User: The target is a KTSC domain-containing protein from unclassified Streptomyces, and the sequence shown may be one domain of it.
Target sequence: MYEPHQVMVGAYKDVTSYWQTFRRSDVTYVYNARHSGAAYFLYSSGYTSCAEPGRQASLYHRGYGKVTGIRIVTGSRCYA
Starting binder, a 74-residue minibinder: MKVLFIFIFRDENGRLLFAMVIEDKDGSVVELELNYDQYIRIYEEEKRKDPNSPAVIAMRPSKEAFEEMERLSQ

Here is the predicted structure of the unmutated complex.
């Protein structure tokens, strides 16, 4: 059995109008396993990317820098 | 158990690591850091319980697919 680690919970769960700090800046890939709610990722460059619920997305983009923020929205389509 | 996100990164030796973010029954959120073997073991256990659950679908292993996605993102 794996050993869980307690982390900041709101950034992965709550729909917000603001960016929440993302603590795993070294990630390169995400699967948004939520049933609803697209997840936007903010990079140190100021660029963003987005993962729709039920879909996979790269978090490694040349020139974007490291992920610094996450923001979950109510809509399921990225950049709609 | 409800999976919210699966993130992939690599350790200093280039091995795949997974951060699996789950929501427990009480609404609390837990992040599990797993190596590849631990990830597969959890996947197989969950598949044995319910092969069509959303968690199993989310965790469906394809090492090659993950590596391909990472390669294309460079």
Every structure and every effect on binding discussed here is inferred by computation; none has been observed in an experiment. The first trial is L32V + A58V, with L32 on the binder's strand 3 and A58 on its helix 2. How does the pair do?

Reply: It scores far below the starting design, which stays the incumbent. Before the change, the binder's L32 packs against the target's Y2 and P4, and its A58 rests on the target's Y31. With both valines in place, the model no longer settles on a way for the binder to sit, so there are no new contacts to read. Both mutations are modest changes of size between nonpolar residues, and the pair can't show which one does the harm.

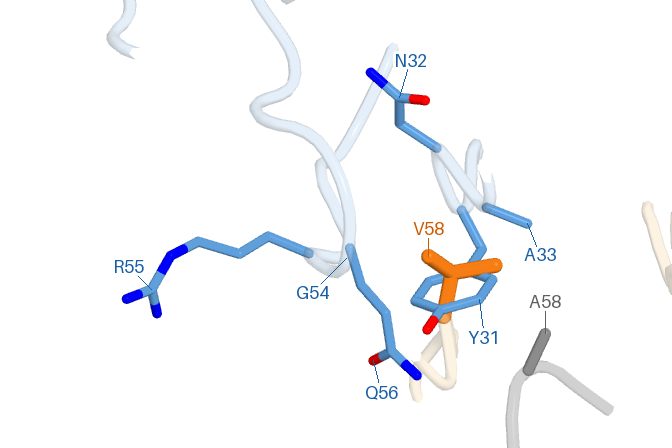
A58V, with the variant laid onto the earlier design's pose: old side chain gray, new one orange, and target residues including Y31, A33 and Q56 blue. Dashes in these pictures mark polar contacts in a single prediction; a bond that most other predictions lack is treated as absent in the text.

User: Next is a mutation at one of those positions alone, L32I. What happens?

Reply: The modelled interface holds level, and the incumbent stays. L32 touches the target's Y2 and P4; I32 keeps Y2 and loses P4. Isoleucine is as greasy as leucine and about the same size, which probably explains why the aromatic Y2 still accepts it.

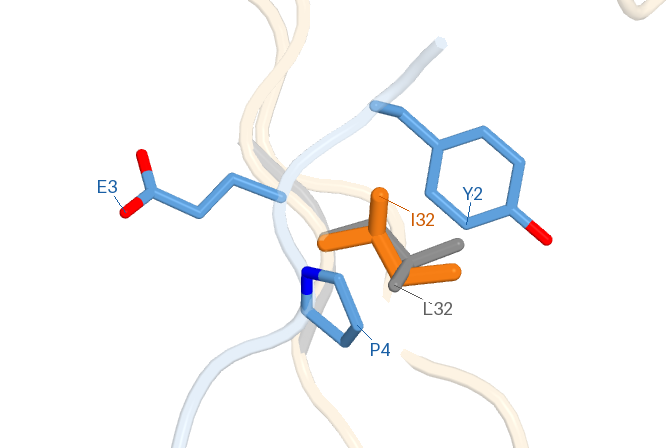
L32I on strand 3, with the target's Y2, E3 and P4.

User: Now strand 1 of the binder: I6Y + F7I. Better or worse?

Reply: Worse, so the incumbent is kept. The binder's I6 pairs backbone to backbone with the target's Y31 and packs on it. Y6 keeps both contacts and adds A33. The larger loss is next door: F7 fills a pocket formed by the target's Y12, F22, V27, V30, F41 and L59, while I7 reaches only V27 and V30. A smaller side chain without an aromatic ring probably fills that pocket less well, though the two mutations came together and the blame can't be assigned for certain.

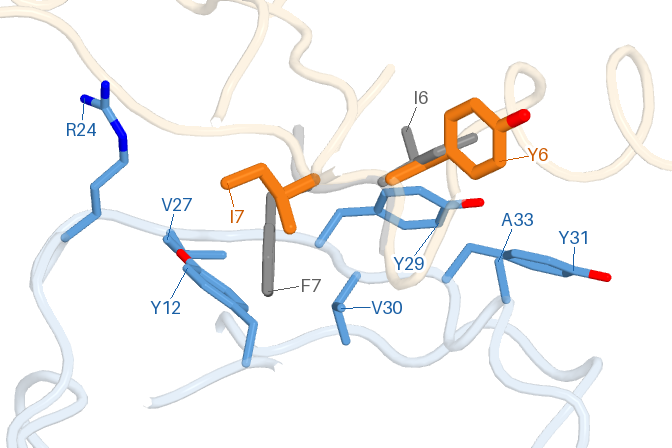
I6Y and F7I on strand 1, with target residues including Y12, V27, V30 and Y31.

User: L4F, near the start of the same strand?

Reply: No real change in score, so the incumbent remains. L4 pairs through its backbone with the target's A33 and R34, and its side chain lies on R34. F4 keeps all of that and adds the target's K13. Elsewhere, though, the binder's E23 loses its salt bridge with K13, and F7 loses its touch on Y12. Gains and losses may roughly cancel.

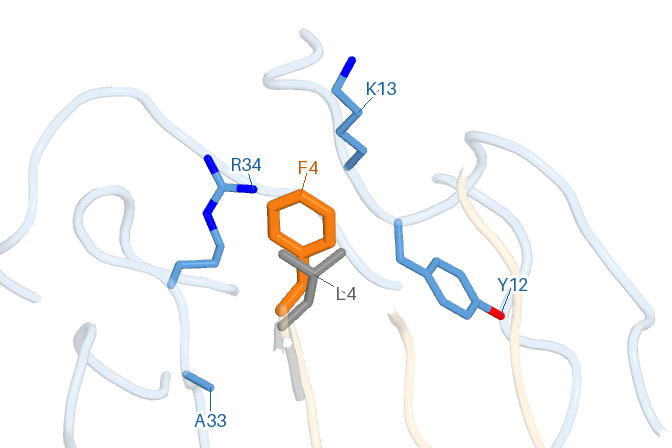
L4F on strand 1, with the target's Y12, K13, A33 and R34.

User: And M1L, at the binder's first residue?

Reply: It scores about even with the incumbent, which stays. Neither M1 nor L1 makes a steady contact with the target. Swapping one nonpolar side chain for another away from the interface would be expected to matter little.

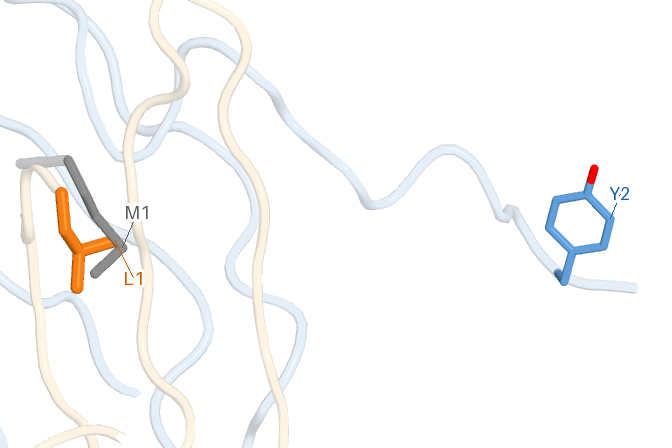
M1L at the start of the binder, with the target's Y2.

User: A19G + M69L puts one mutation on strand 2 and one on helix 2. Where does it land?

Reply: Level with the incumbent, which is retained. A19 packs on the target's R24, and G19, with no side chain, loses that contact. M69 packs on the target's Y29 and A57; L69 keeps only Y29. The predicted interface seems to absorb these small nonpolar losses, at least when they come together.

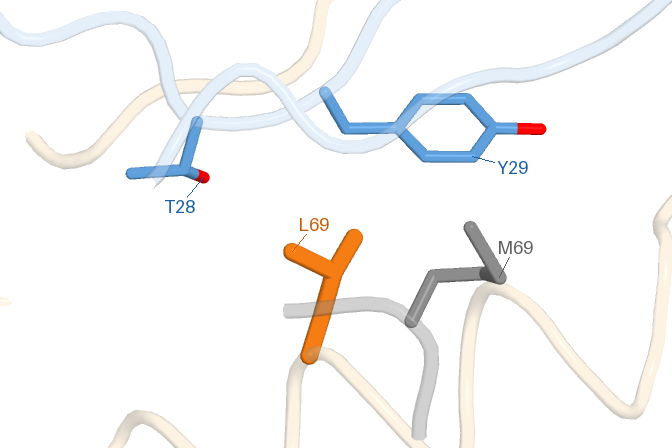
M69L on helix 2, with the old binder laid onto the new pose and the target's T28 and Y29.

User: Back to position 6 on strand 1, this time I6V by itself. What does it do?

Reply: The modelled interface improves, and the design carrying V6 becomes the incumbent. The residue's own contacts are unchanged: V6 still pairs with the target's Y31 through its backbone and packs on its ring. New contacts appear around it, with the binder's L4 and E23 packing on the target's K13 and I8 on Y31. Perhaps the slightly smaller side chain lets its neighbors settle closer, but the contacts don't prove it.

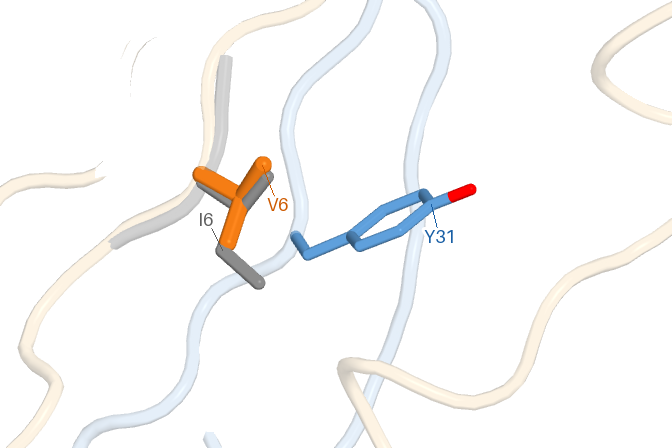
I6V on strand 1, with the target's Y31.

User: From that incumbent, V6P + F7Y changes the same two neighbors as an earlier trial. The result?

Reply: Far below the incumbent, which stands. V6 and F7 start with the Y31 pairing and the full aromatic pocket; with P6 and Y7, the model finds no pose it trusts. Proline generally fits poorly in paired strands, and position 6 is paired with the target, so it is a likely culprit. Y7 also puts a polar hydroxyl where F7 was surrounded by mostly nonpolar residues, and the trial doesn't separate the two.

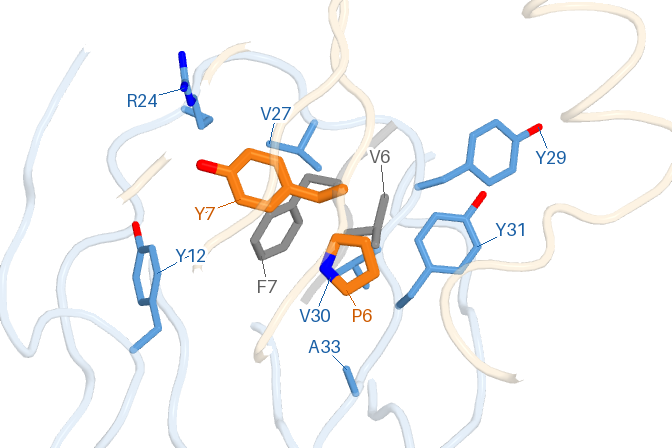
V6P and F7Y on strand 1, with target residues including Y12, V27, V30 and Y31.

User: L17M, on strand 2?

Reply: There is no meaningful shift, and the incumbent stays. L17 has no steady contact with the target, and neither does M17. One flexible nonpolar residue replaces another away from the target, so a flat result is unsurprising. The only listed change is distant: the binder's E68 now packs on the target's Y29.

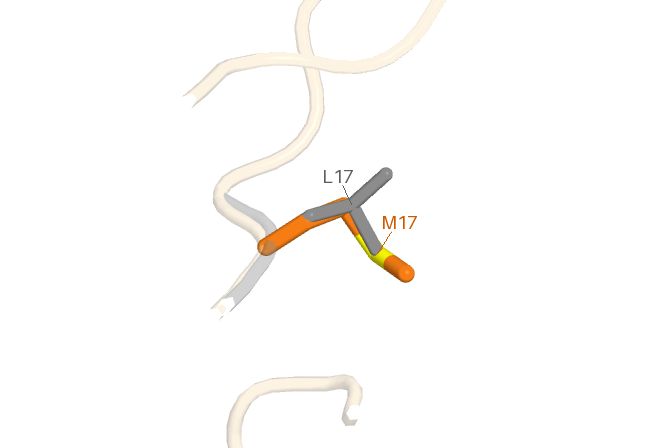
L17M on strand 2, with no target residue close enough to be drawn.

User: V56A trims a side chain on helix 2. Does that cost anything?

Reply: Yes, the modelled interface deteriorates, and the incumbent is kept. Neither V56 nor A56 steadily touches the target, so any effect must be indirect. Elsewhere, the binder's I8 and Y39 stop packing on the target's Y31, and P54 leaves H35, while S62 gains an H-bond to Q56. Alanine is smaller than valine and may support its surroundings less well, but the contacts alone don't explain the drop.

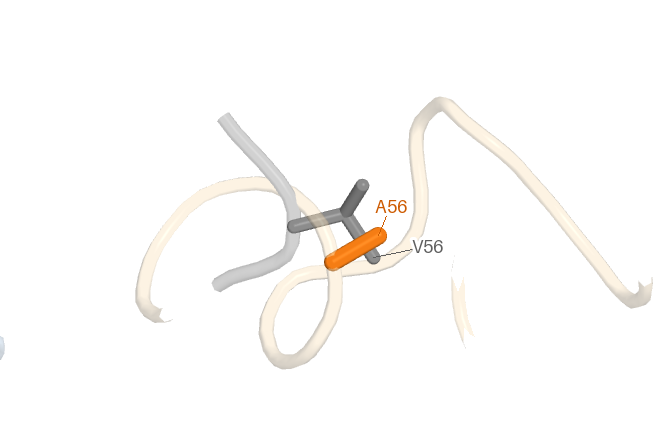
V56A on helix 2, with the old binder laid onto the new pose and no target residue close enough to be drawn.

User: P54I + M69F changes both ends of helix 2. How does it compare?

Reply: It ties with the incumbent, which remains. P54 packs on the target's H35, and I54 makes no steady contact. M69 lies on the target's Y29, whereas F69 only grazes T28. In partial return, the binder's R10 forms a backbone pairing with the target's D26, and A58 packs on Y31. These gains may offset the losses, though the contacts can't settle it.

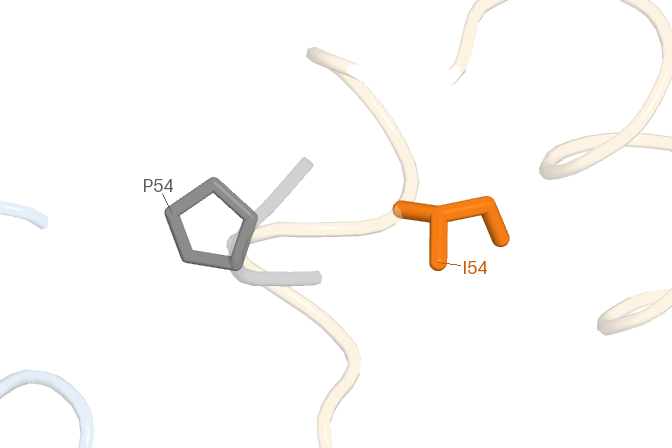
P54I on helix 2, with the old binder laid onto the new pose and no target residue close enough to be drawn.

User: L4F + A58I revisits two positions tried before. What now?

Reply: Again the score barely moves, and the incumbent holds. F4 keeps the backbone pairing with the target's A33 and R34 and still packs on R34, but loses the K13 contact that L4 had. A58 packs on the target's A33 and G54; I58 shifts to Y31 and Q56, keeping a backbone H-bond to Q56. The longer nonpolar side chain probably finds Y31 a suitable surface, so extra bulk at position 58 is tolerated here.

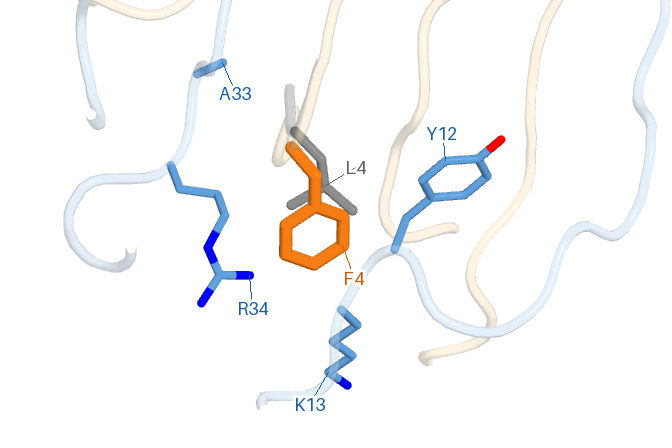
L4F on strand 1, with the target's Y12, K13, A33 and R34.

User: R10W + P54T pairs the far end of strand 1 with the start of helix 2. Up or down?

Reply: Up: it scores above the incumbent and takes its place. R10 had no steady contact, while W10 pairs backbone to backbone with the target's D26. P54 packed on the target's H35; T54 instead makes a backbone H-bond to Y31. Three packing contacts disappear, from I8 and Y39 to Y31 and from F9 to D26, yet the predicted result is better. The new H-bonds may help, but credit belongs to the pair. The D26 pairing also appeared in the last two trials with R10 still present, so it doesn't require tryptophan.

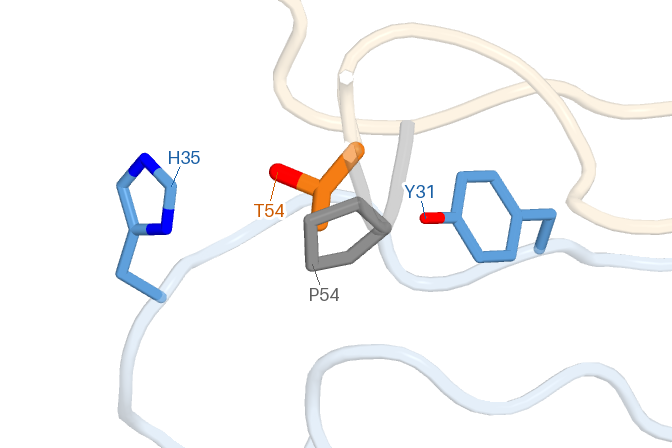
P54T on helix 2, with the old binder laid onto the new pose and the target's Y31 and H35.

User: V56A again, now on this new incumbent. Same answer?

Reply: The same direction, but a much larger fall: far below the incumbent, which stays. V56 barely meets the target's Y31 here, and A56 doesn't meet it at all. The binder's T54 also loses its backbone H-bond to Y31, even as F9, S62 and A65 gain contacts. Losing valine's bulk may disturb this stretch of helix, but the contacts don't account for so large a drop.

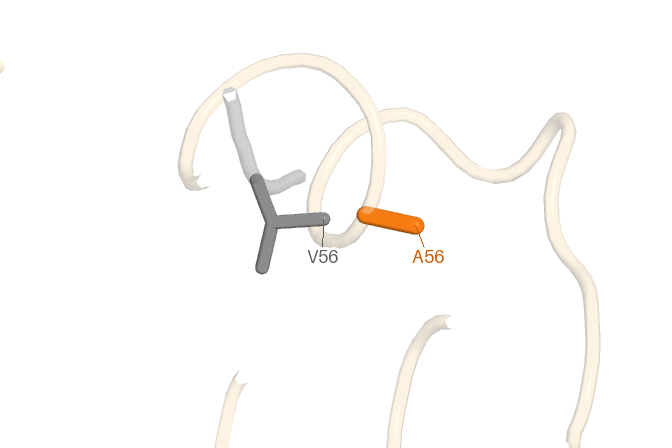
V56A on helix 2, with the old binder laid onto the new pose and no target residue close enough to be drawn.

User: P61A, a little further along that helix?

Reply: The modelled interface improves, and this design becomes the incumbent. P61 has no steady contact, while A61 packs on the target's Y31. Nearby, the binder's S62 H-bonds to and packs on the target's Y29, and A65 packs there too. Some contacts go: V6 no longer packs on Y31, E23 leaves K13's side chain, and T54 loses its H-bond. Alanine generally suits a helix better than proline, which may let this face sit better against the two tyrosines.

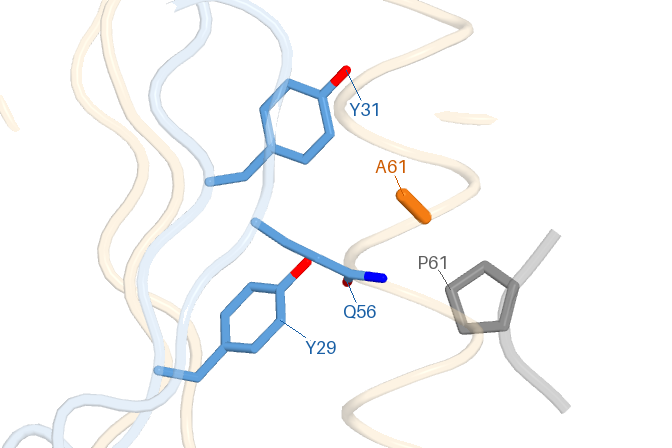
P61A on helix 2, with the old binder laid onto the new pose and the target's Y29, Y31 and Q56.

User: F5M on strand 1 replaces an aromatic with a flexible chain. What follows?

Reply: Little follows in the score, and the incumbent stays. F5 spreads over the target's Y12, V30, N32, R34, A39 and I72. M5 has a shorter list: N32, I70 and I72. Methionine is still large and nonpolar, which probably keeps it at home beside the isoleucines despite the lost contacts.

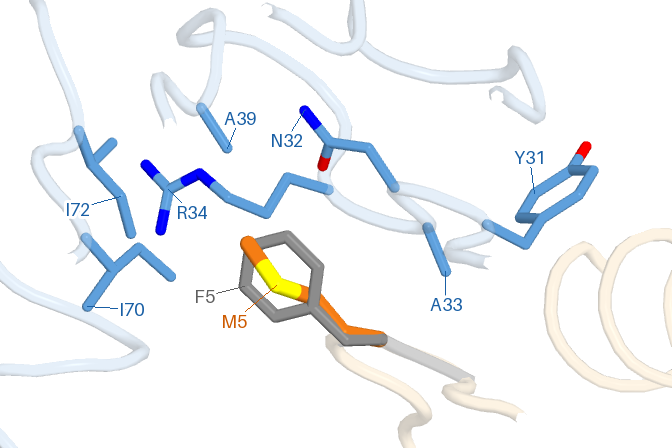
F5M on strand 1, with target residues including N32, R34, A39, I70 and I72.

User: L4Y tries another aromatic at position 4. Any difference?

Reply: None worth acting on; the incumbent is retained. L4 and Y4 both pair through the backbone with the target's A33 and R34, and neither side chain packs steadily on the target. The binder's E23 and G27 lose their links to K13, and V29 leaves Y12. That the score holds suggests the retained backbone pairing matters more here than the side chain.

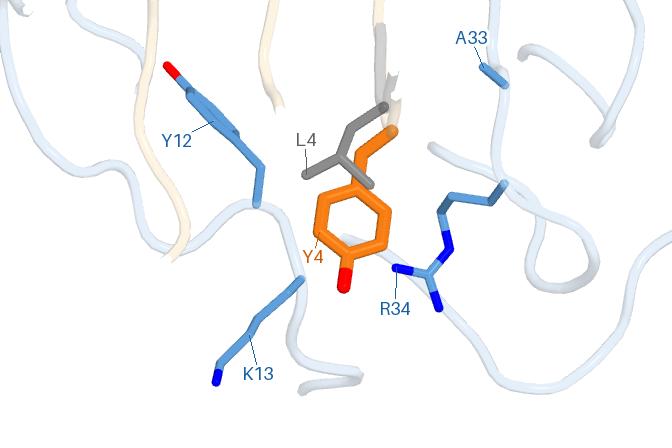
L4Y on strand 1, with the target's Y12, K13, A33 and R34.

User: M69W, near the end of helix 2?

Reply: It comes out on a par with the incumbent, which stays. M69 packs on the target's T28 and Y29. W69 keeps T28 but exchanges Y29 for Y60. One large nonpolar contact with a tyrosine replaces another, a plausible reason for the flat result.

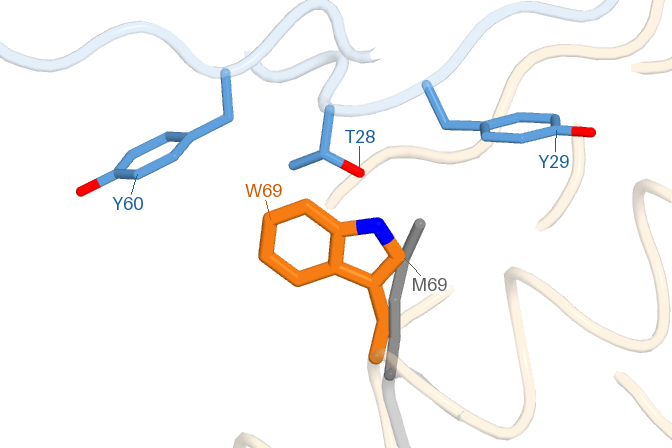
M69W on helix 2, with the target's T28, Y29 and Y60.

User: E31D, on strand 3, shortens an acid. Does the length matter?

Reply: Not noticeably: the score is about equal, and the incumbent stays. E31 forms a salt bridge with the target's R24, packs on it and H-bonds to Y12. D31 keeps only the salt bridge. Both side chains are negative, and holding that charge opposite the arginine is probably what counts.

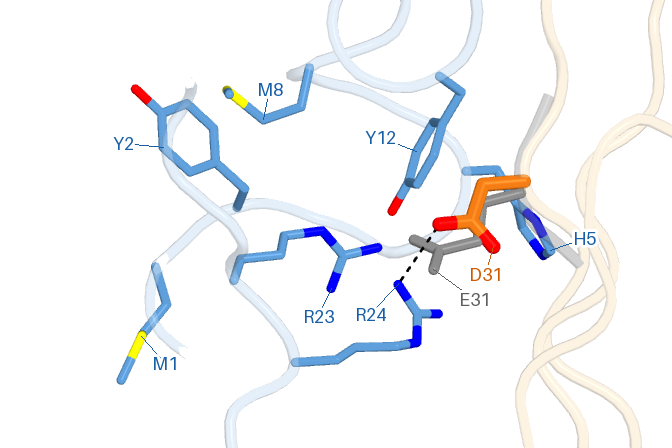
E31D on strand 3, with target residues including Y12, R23 and R24.

User: Which design is best overall, and how far has it come?

Reply: The best is the P61A design, which carries I6V + R10W + P54T + P61A relative to the start. It scores far above the starting design, and its modelled interface is confident.
Best design: MKVLFVFIFWDENGRLLFAMVIEDKDGSVVELELNYDQYIRIYEEEKRKDPNSTAVIAMRASKEAFEEMERLSQ

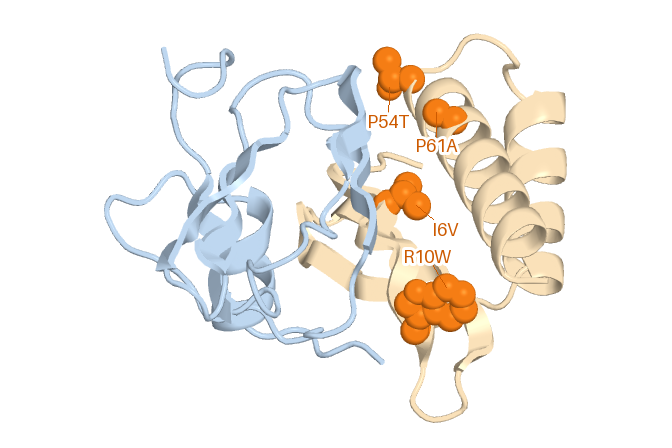
The whole final complex, target pale blue and binder pale orange, with the side chains that differ from the start as orange spheres.

User: So what does this target want from a binder?

Reply: The predictions favor a strand that pairs with the target's exposed strand, backed by a helix lying over its tyrosines. On strand 1, positions 4, 6 and 8 pair with the target's T28 to R34 stretch. Position 6 favors a compact, branched nonpolar residue, valine over isoleucine; tyrosine and proline there both appeared in losing pairs. Position 4 is forgiving, with leucine, phenylalanine and tyrosine level.

Position 7 looks best as phenylalanine, filling the pocket around Y12, V27, V30 and F41. Both trials that changed it lost, though each also changed position 6. Position 5 needs a large nonpolar side chain, and phenylalanine or methionine will do.

On strand 3, position 31 should stay negative to face R24, and position 32 takes leucine or isoleucine against Y2. Valine at 32 failed only alongside A58V, so its own effect is unknown.

On helix 2, small residues at 61 and 65 and serine at 62 sit well against Y29 and Y31. Alanine is favored over proline at 61, while position 69 accepts several large nonpolar residues. Keep valine at 56: trimming it to alanine hurt twice, even though it hardly touches the target. W10 and T54 helped as a pair, so neither has earned credit alone.

Above all, avoid proline in the pairing strand, and don't judge a mutation by its contact count: several designs lost contacts and held level, and some even improved.